User: The target is the bacterial ATP-dependent Clp protease adapter protein ClpS.

Target sequence: MPKGKPRAKPEGDVEVVTEKGTRTEKPRLWRVILHNDDYTTMEFVIEVLTSVFNKTAAEATDLMWQVHRRGACVAGVYTHEVAETKIGRVEAMAREAEFPFLATMERDE

Starting minibinder: DSPESEEELEDMLEDIAYFYAYLEELMEVNPDDENIIKEAREILSRLNEYEEELEEELEEARAQ

The two are predicted to dock like this:
Amino acid sequence: MPKGKPRAKPEGDVEVVTEKGTRTEKPRLWRVILHNDDYTTMEFVIEVLTSVFNKTAAEATDLMWQVHRRGACVAGVYTHEVAETKIGRVEAMAREAEFPFLATMERDE
Amino acid sequence: DSPESEEELEDMLEDIAYFYAYLEELMEVNPDDENIIKEAREILSRLNEYEEELEEELEEARAQ
């Protein structure tokens, strides 16, 4: 995969390299973290995971359990813009439900 | 990683019990919604496994 002819392969592996632009390499990814608190219900956490992060019910339940027992889980890994959008959706849901449920993002390194 | 205290384990079991009751009621009031019933049963199955794990941990904590 390191060497490919871009025009013969529509997958778009061609990179534009700038003099100082390491940003033209692979995009940096961000993990979205959901955090535990004493007030947010288990069903709300599952609803967030299924509706915002497209988890199945089983996956969402396992991640909800991680939040409950370990304080947090990784809900998904995205580009910076997508991660910001998903956090905004979680914040809107939490505000509507009046929960202090917290979502944050950090570099996925 | 750190084992929970006996009190924390008991609180978690109580939380599961409340969620069980919520899911059972959800299924009872939506008996014809196949998606709700299917999803609730998947969640209940996972909760049952967690409950069993907690009960084992609680036994161990009480034996200390």
């Amino acid at each position: 995969m390191p060497k490919g002819k871009p025009r013969a392969k529509p997958e778009g592996d061609v990179e534009v390299v700038t003099e100082k632009g390491t940003r033209t390499e692979k995009p940096r990814l961000w993990r979205v973290i959901l955090h535990n608190d004493d007030y947010t219900t288990m069903e709300f956490v599952i609803e967030v995971l299924t509706s915002v992060f497209n988890k199945t019910a089983a996956e969402a339940t396992d991640l909800m359990w991680q939040v409950h027992r370990r304080g947090a889980c990784v809900a998904g890994v995205y580009t910076h813009e997508v991660a910001e959008t998903k956090i905004g959706r979680v914040e809107a849901m939490a505000r509507e439900a009046e929960f202090p449920f917290l979502a944050t993002m950090e570099r996925d390194e | 990683d750190s084992p929970e205290s006996e009190e924390e384990l008991e609180d978690m079991l109580e939380d599961i019990a409340y969620f069980y009751a919520y899911l059972e009621e959800l299924m009872e009031v939506n008996p014809d919604d196949e998606n709700i019933i299917k999803e609730a049963r998947e969640i209940l199955s996972r909760l049952n496994e967690y409950e069993e794990e907690l009960e084992e941990e609680l036994e161990e904590a009480r034996a200390q």

Every structure and outcome here is a computed prediction, with nothing measured in a lab.

True or false: the change E57->R makes the design a weaker predicted binder of ClpS.

Model: True, it is predicted to become far weaker. The binder's E57, on helix 2, forms a salt bridge with the target's R69. Arginine puts a positive charge beside R69 instead, so repulsion is the likely cause. The binder's E53 picks up a salt bridge to R69 and its M12 meets the target's W65, but these do not make up the loss. The starting design remains the incumbent.

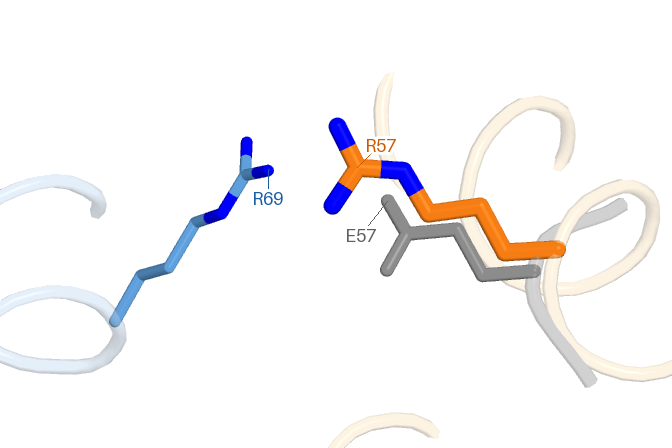
E57->R is shown with the target's R69, with the old side chain in gray, the new one in orange and the target residue in blue. The close-ups each come from a single predicted structure, whose polar contacts are dashed; the text goes by what most predictions agree on, which may be fewer bonds.

User: Should M12->Y be considered a gain-of-binding variant in the predictions?

Model: Yes, it gains predicted binding. On helix 1 of the binder, M12 rests against the target's R69, whereas Y12 also reaches the target's W65 and H68. A broad ring plausibly suits these flat side chains. The binder's E42 also gains packing on the target's A57, and its R46 on the target's A58 and D62. This variant becomes the incumbent.

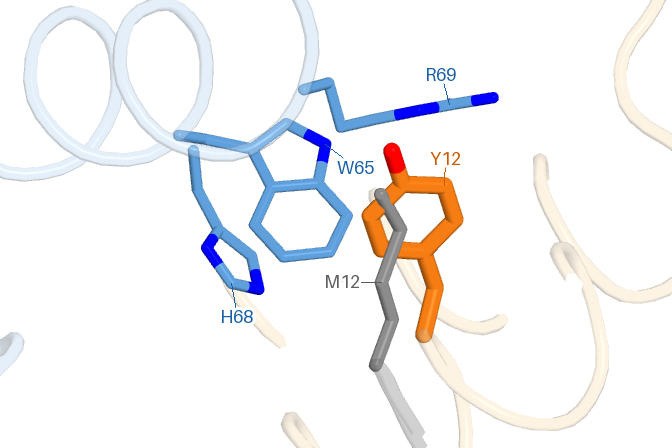
M12->Y is shown with the target's W65, H68 and R69.

User: Would the E39->D variant be predicted to bind less well than the incumbent?

Model: No, comparable binding is predicted. Either acid on helix 2 lies against the target's A57, so the extra length of glutamate seems unnecessary. The binder's R46 loses its packing on the target's D62 at no evident cost. The change is not kept.

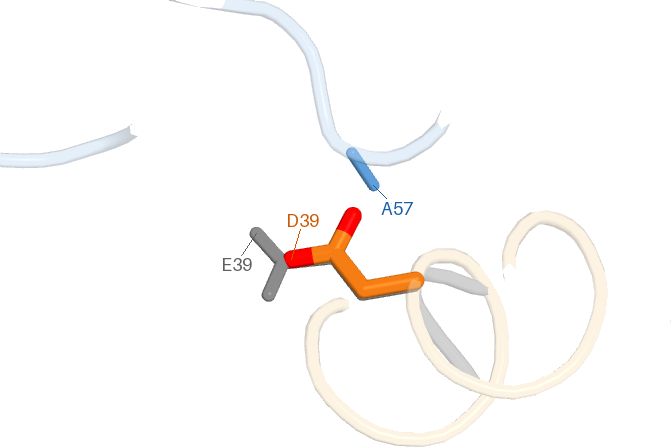
E39->D is shown beside the target's A57.

User: Would Y50->V likely compromise the binder's modelled hold on the target?

Model: Yes, the predicted hold is far weaker. The binder's Y50 lies against the target's T61 and W65, and hydrogen bonds to the target's D62 and to the backbone of T61 and D62. Valine is short and has no side-chain hydrogen-bonding group, so it probably cannot fill that role, though the variant has no reliable placement in which to check. The incumbent stays.

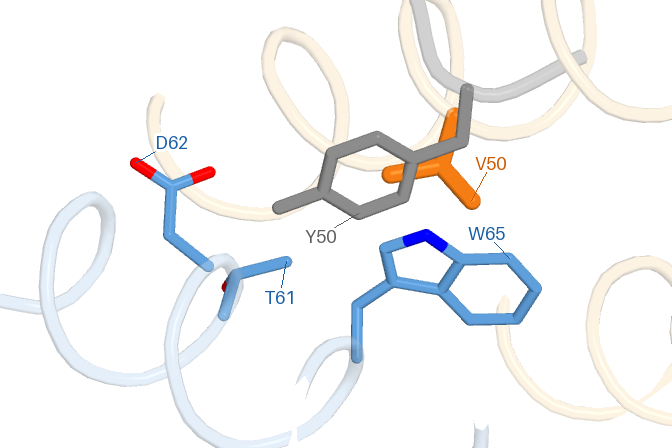
Y50->V is shown with the target's T61, D62 and W65.

User: Does E4->Q cost us anything in predicted binding?

Model: Yes, predicted binding drops. E4, in a loop near the binder's N terminus, forms a salt bridge with the target's R69. Glutamine is similar in size but offers only a neutral hydrogen bond to R69, which suggests that the charge itself helps. The incumbent keeps E4.

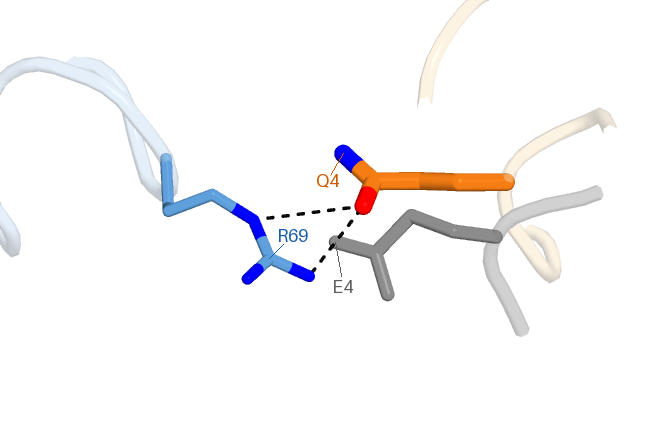
E4->Q is shown beside the target's R69.

User: Does E39->L/R46->H/L54->E impair modelled binding?

Model: Yes, modelled binding is severely impaired. In the incumbent, these helix 2 residues all touch the target: E39 meets its A57, L54 its W65, and R46 its A58, T61 and D62, with a salt bridge to D62. The variant cannot be placed with confidence. Losing that bridge or putting an acid against tryptophan could each hurt, but no single change can be blamed. None is kept.

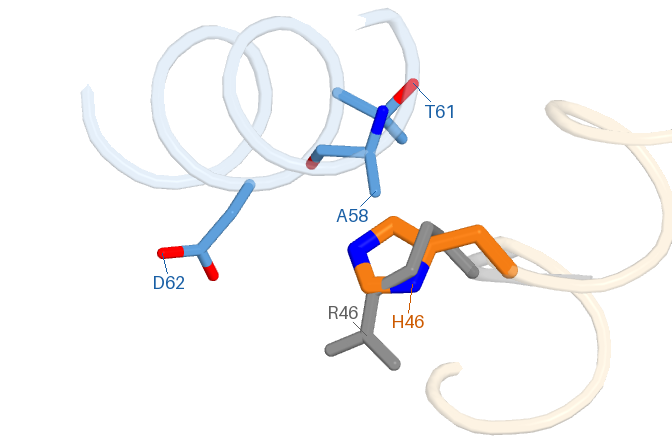
R46->H is shown with the target's A58, T61 and D62.

User: True or false: E4->F/E42->D/L54->R makes the design a weaker predicted binder.

Model: True, it is predicted to be much weaker. The incumbent's E4 pairs with the target's R69, while its E42 and L54 rest on the target's A57 and W65, respectively. No dependable complex emerges for the variant. Removing the charge at binder position 4 is already unfavorable in E4->Q and may contribute here, but the three effects cannot be separated. The incumbent stands.

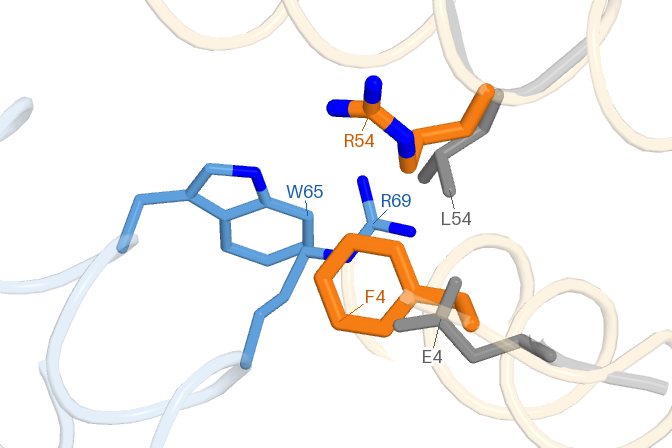
E4->F/L54->R is shown with the target's W65 and R69, with the variant laid onto the incumbent's pose.

User: Should Y12->E/F19->N/L54->Y count as a predicted gain-of-binding variant?

Model: No, it suffers a large predicted loss. The binder's F19, on helix 1, sits against the target's M42, E43, I46 and M64, a mostly hydrophobic patch. Its Y12 covers the target's W65, H68 and R69, and its L54 also meets W65. Replacing two rings with polar side chains plausibly strips away packing, although the variant's position is too uncertain to show this, and L54->Y may matter too. These changes are dropped.

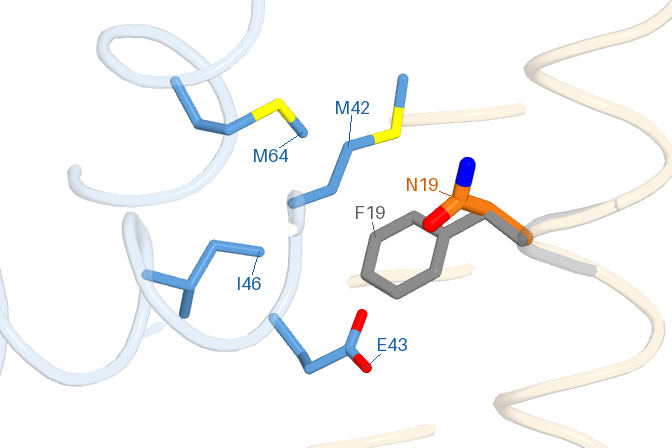
F19->N is shown with the target's M42, E43, I46 and M64, with the variant laid onto the incumbent's pose.

User: Would the D1->Q variant be expected to bind less well than the incumbent?

Model: No, similar binding is predicted. At the binder's N-terminal tip, neither residue makes lasting contact with ClpS, which probably explains the indifference. The incumbent keeps D1.

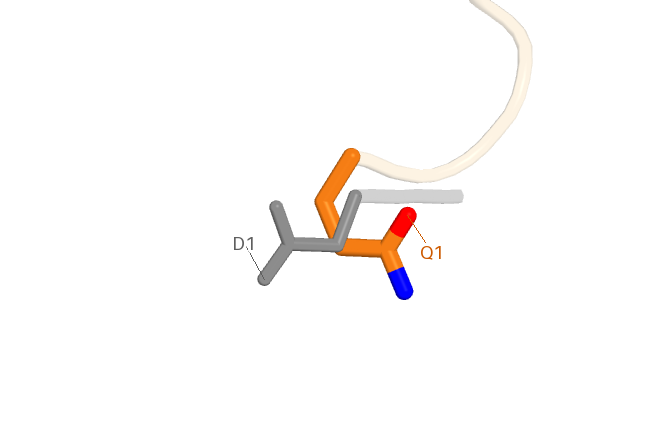
D1->Q is shown, with no target residue close enough to be drawn.

User: Would E39->D/S45->A/Y50->H likely compromise the modelled hold?

Model: Unlikely; the hold is predicted to tighten. The binder's H50 keeps the hydrogen bond to the target's D62 and the packing on its W65. Tyrosine's backbone hydrogen bonds and its packing on the target's T61 are gone, but the binder's L47 now settles against T61. The binder's D39 still meets the target's A57, and binder position 45 makes no consistent contact before or after.

Histidine may fit more compactly, and alanine may stabilize helix 2. E39->D is neutral alone, but neither of the others is isolated, so the credit belongs to the set. All three changes enter the new incumbent.

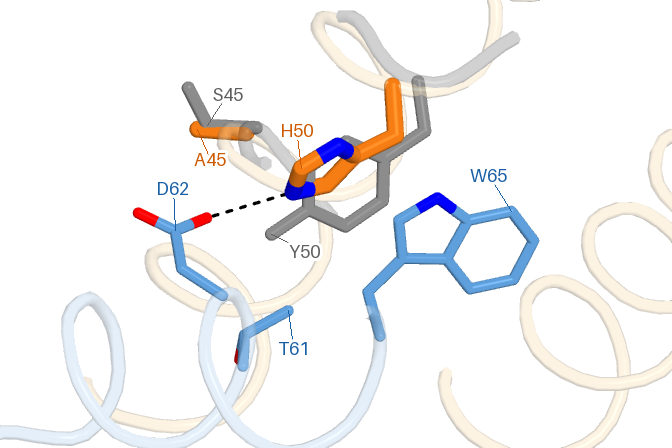
S45->A/Y50->H is shown with the target's T61, D62 and W65.

User: Does E14->R/L26->K/E42->A cost us anything in predicted binding?

Model: No cost; predicted binding holds. Binder positions 14 and 26, on helix 1, do not steadily engage ClpS in either form. The binder's E42 rests on the target's A57, while alanine only grazes the target's A57 and A58, so that packing appears dispensable. With no clear gain, the incumbent stays.

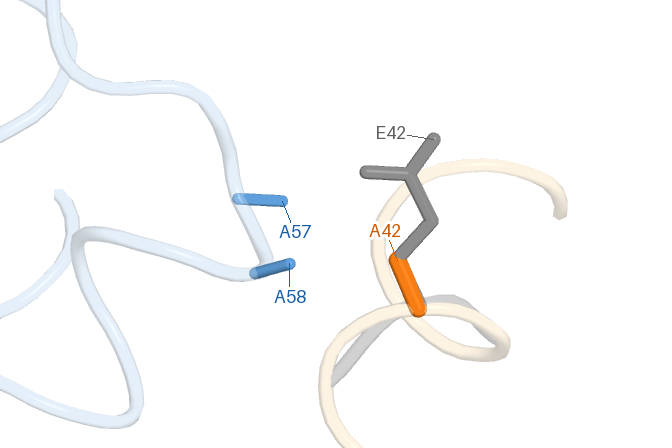
E42->A is shown beside the target's A57 and A58.

User: Does Y12->V/Y22->R/L47->Y impair computed binding?

Model: Yes, computed binding is greatly impaired. The incumbent's Y12 spans the target's W65, H68 and R69, its Y22 leans on the target's E43, and its L47 meets the target's T61. Valine may cover too little at position 12, and tyrosine may crowd position 47, but without a trustworthy structure for the variant both remain guesses. Nothing is carried forward.

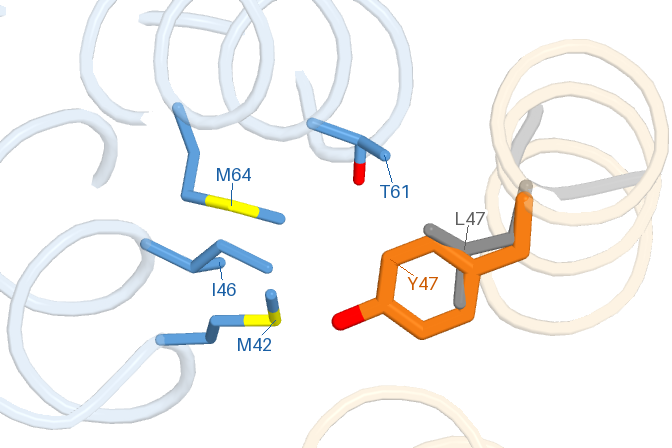
L47->Y is shown with the target's M42, I46, T61 and M64.

User: True or false: I43->T/R46->Y/H50->Y makes the design a weaker predicted binder.

Model: True, it is far weaker in the prediction. The incumbent's I43 nestles against the target's I46 and T61, and its R46 and H50 both engage the target's D62. The variant finds no convincing placement. Tyrosine at binder position 50 is tolerated in earlier incumbents, so suspicion falls more on the polar threonine and on removing the R46 salt bridge, though neither is tested alone. The incumbent is unchanged.

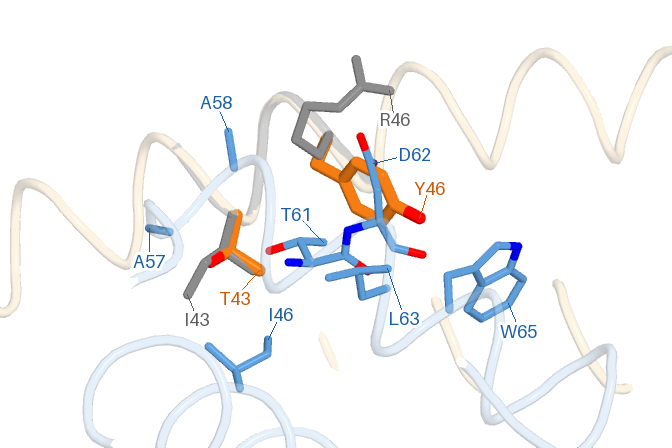
I43->T/R46->Y is shown with target residues including I46, T61 and D62, with the variant laid onto the incumbent's pose.

User: Should Y12->F/L54->I/E57->Q be considered a predicted gain-of-binding variant?

Model: No, the predicted effect is neutral. The binder's F12 still covers the target's W65, H68 and R69, suggesting that the ring matters more than the hydroxyl. Its I54 keeps the contact with W65, and its Q57 hydrogen bonds to R69 in place of the salt bridge. In this combination, position 57 accepts a neutral partner for R69, in contrast to the positive one in E57->R. The incumbent stays.

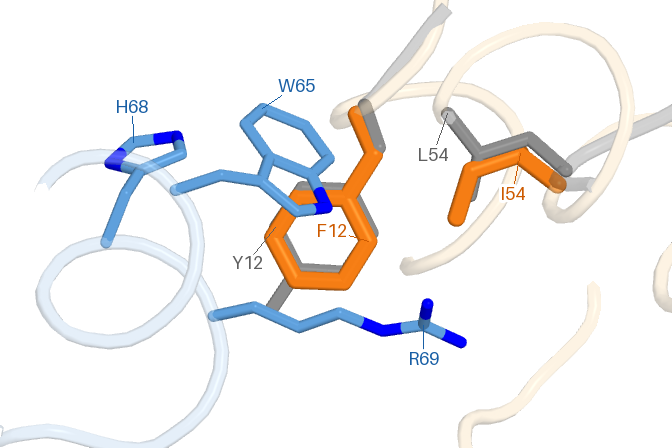
Y12->F/L54->I is shown with the target's W65, H68 and R69.

User: Would the E4->Q/L9->E/Y22->E variant be predicted to bind less well than the incumbent?

Model: Yes, much weaker binding is predicted. Binder position 4 goes from a salt bridge with the target's R69 to a glancing touch, and position 9 loses its faint contact with R69. The binder's E22 puts a negative charge near the target's E43, where tyrosine had packed. The binder's D15, E42 and I43 also lose contacts with the target's H68, A57 and T61, respectively. E4->Q is unfavorable alone, and repulsion at position 22 plausibly adds to that. The variant is set aside.

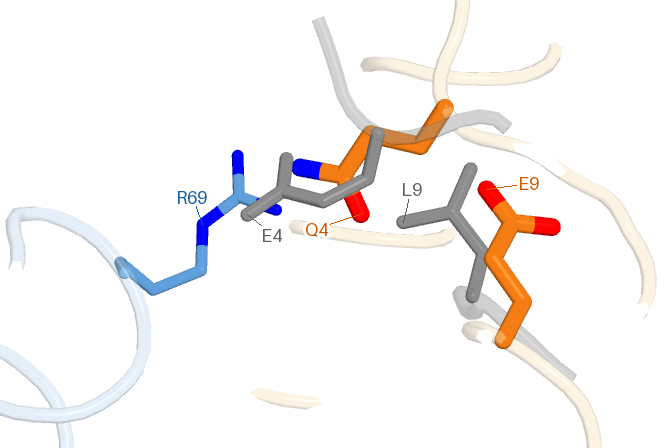
E4->Q/L9->E is shown with the target's R69, with the incumbent laid onto the variant's pose.

User: Would D15->N likely compromise the modelled hold?

Model: Yes, the hold is predicted to weaken sharply. The binder's D15, on helix 1, hydrogen bonds to the target's H68, but so does N15, so the contacts do not explain the loss. The negative charge may matter near the target's H68 and R69. The incumbent keeps D15.

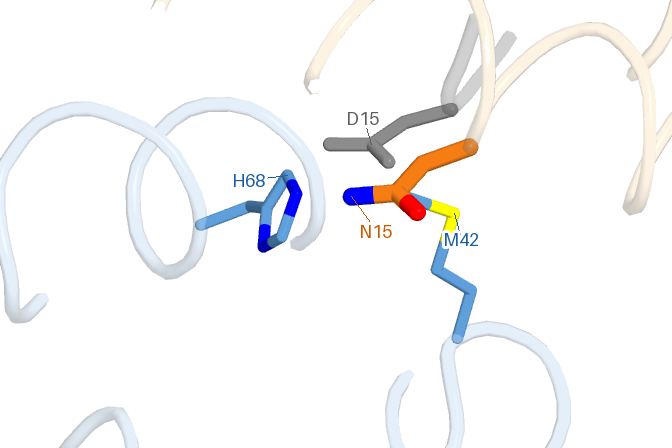
D15->N is shown with the target's M42 and H68.

User: Which design comes out best overall?

Model: The incumbent carrying M12->Y/E39->D/S45->A/Y50->H does. It is predicted to bind far better than the starting design, with a confidently modelled interface.

Final sequence: DSPESEEELEDYLEDIAYFYAYLEELMEVNPDDENIIKDAREILARLNEHEEELEEELEEARAQ

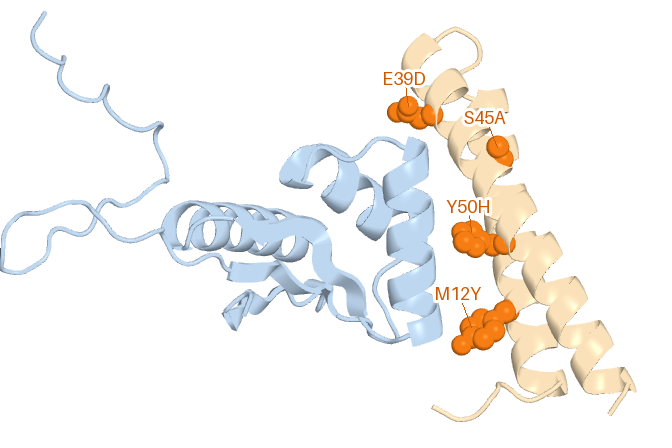
The whole final complex is shown with the target in pale blue, the binder in pale orange and the side chains that differ from the start as orange spheres.

User: What does this target want from a binder?

Model: Around the target's W65, H68 and R69, the predictions favor an aromatic ring at binder position 12, either tyrosine or phenylalanine, and acids at 4 and 15. Binder position 57 takes glutamate or, in one combination, glutamine. The binder's I16 and a leucine or isoleucine at 54 add nonpolar cover for W65.

At the target's T61 and D62, the favored design offers arginine at binder position 46, leucine at 47 and a hydrogen-bonding ring at 50, where histidine belongs to the best combination. The binder's F19 and I43 cover the hydrophobic patch around the target's I46, and its Y22 rests on the target's E43. The evidence for binder positions 19, 22, 43, 46, 47 and 54 comes only from contacts and combined changes, and I16 is never varied.

Binder positions 1, 14, 26, 39, 42 and 45 each tolerate at least one substitution. The predictions argue against a positive charge at 57, valine at 50 and amides in place of the acids at 4 and 15. More tentatively, they disfavor an acid facing the target's E43 and polar or charged replacements for the binder's hydrophobic contacts.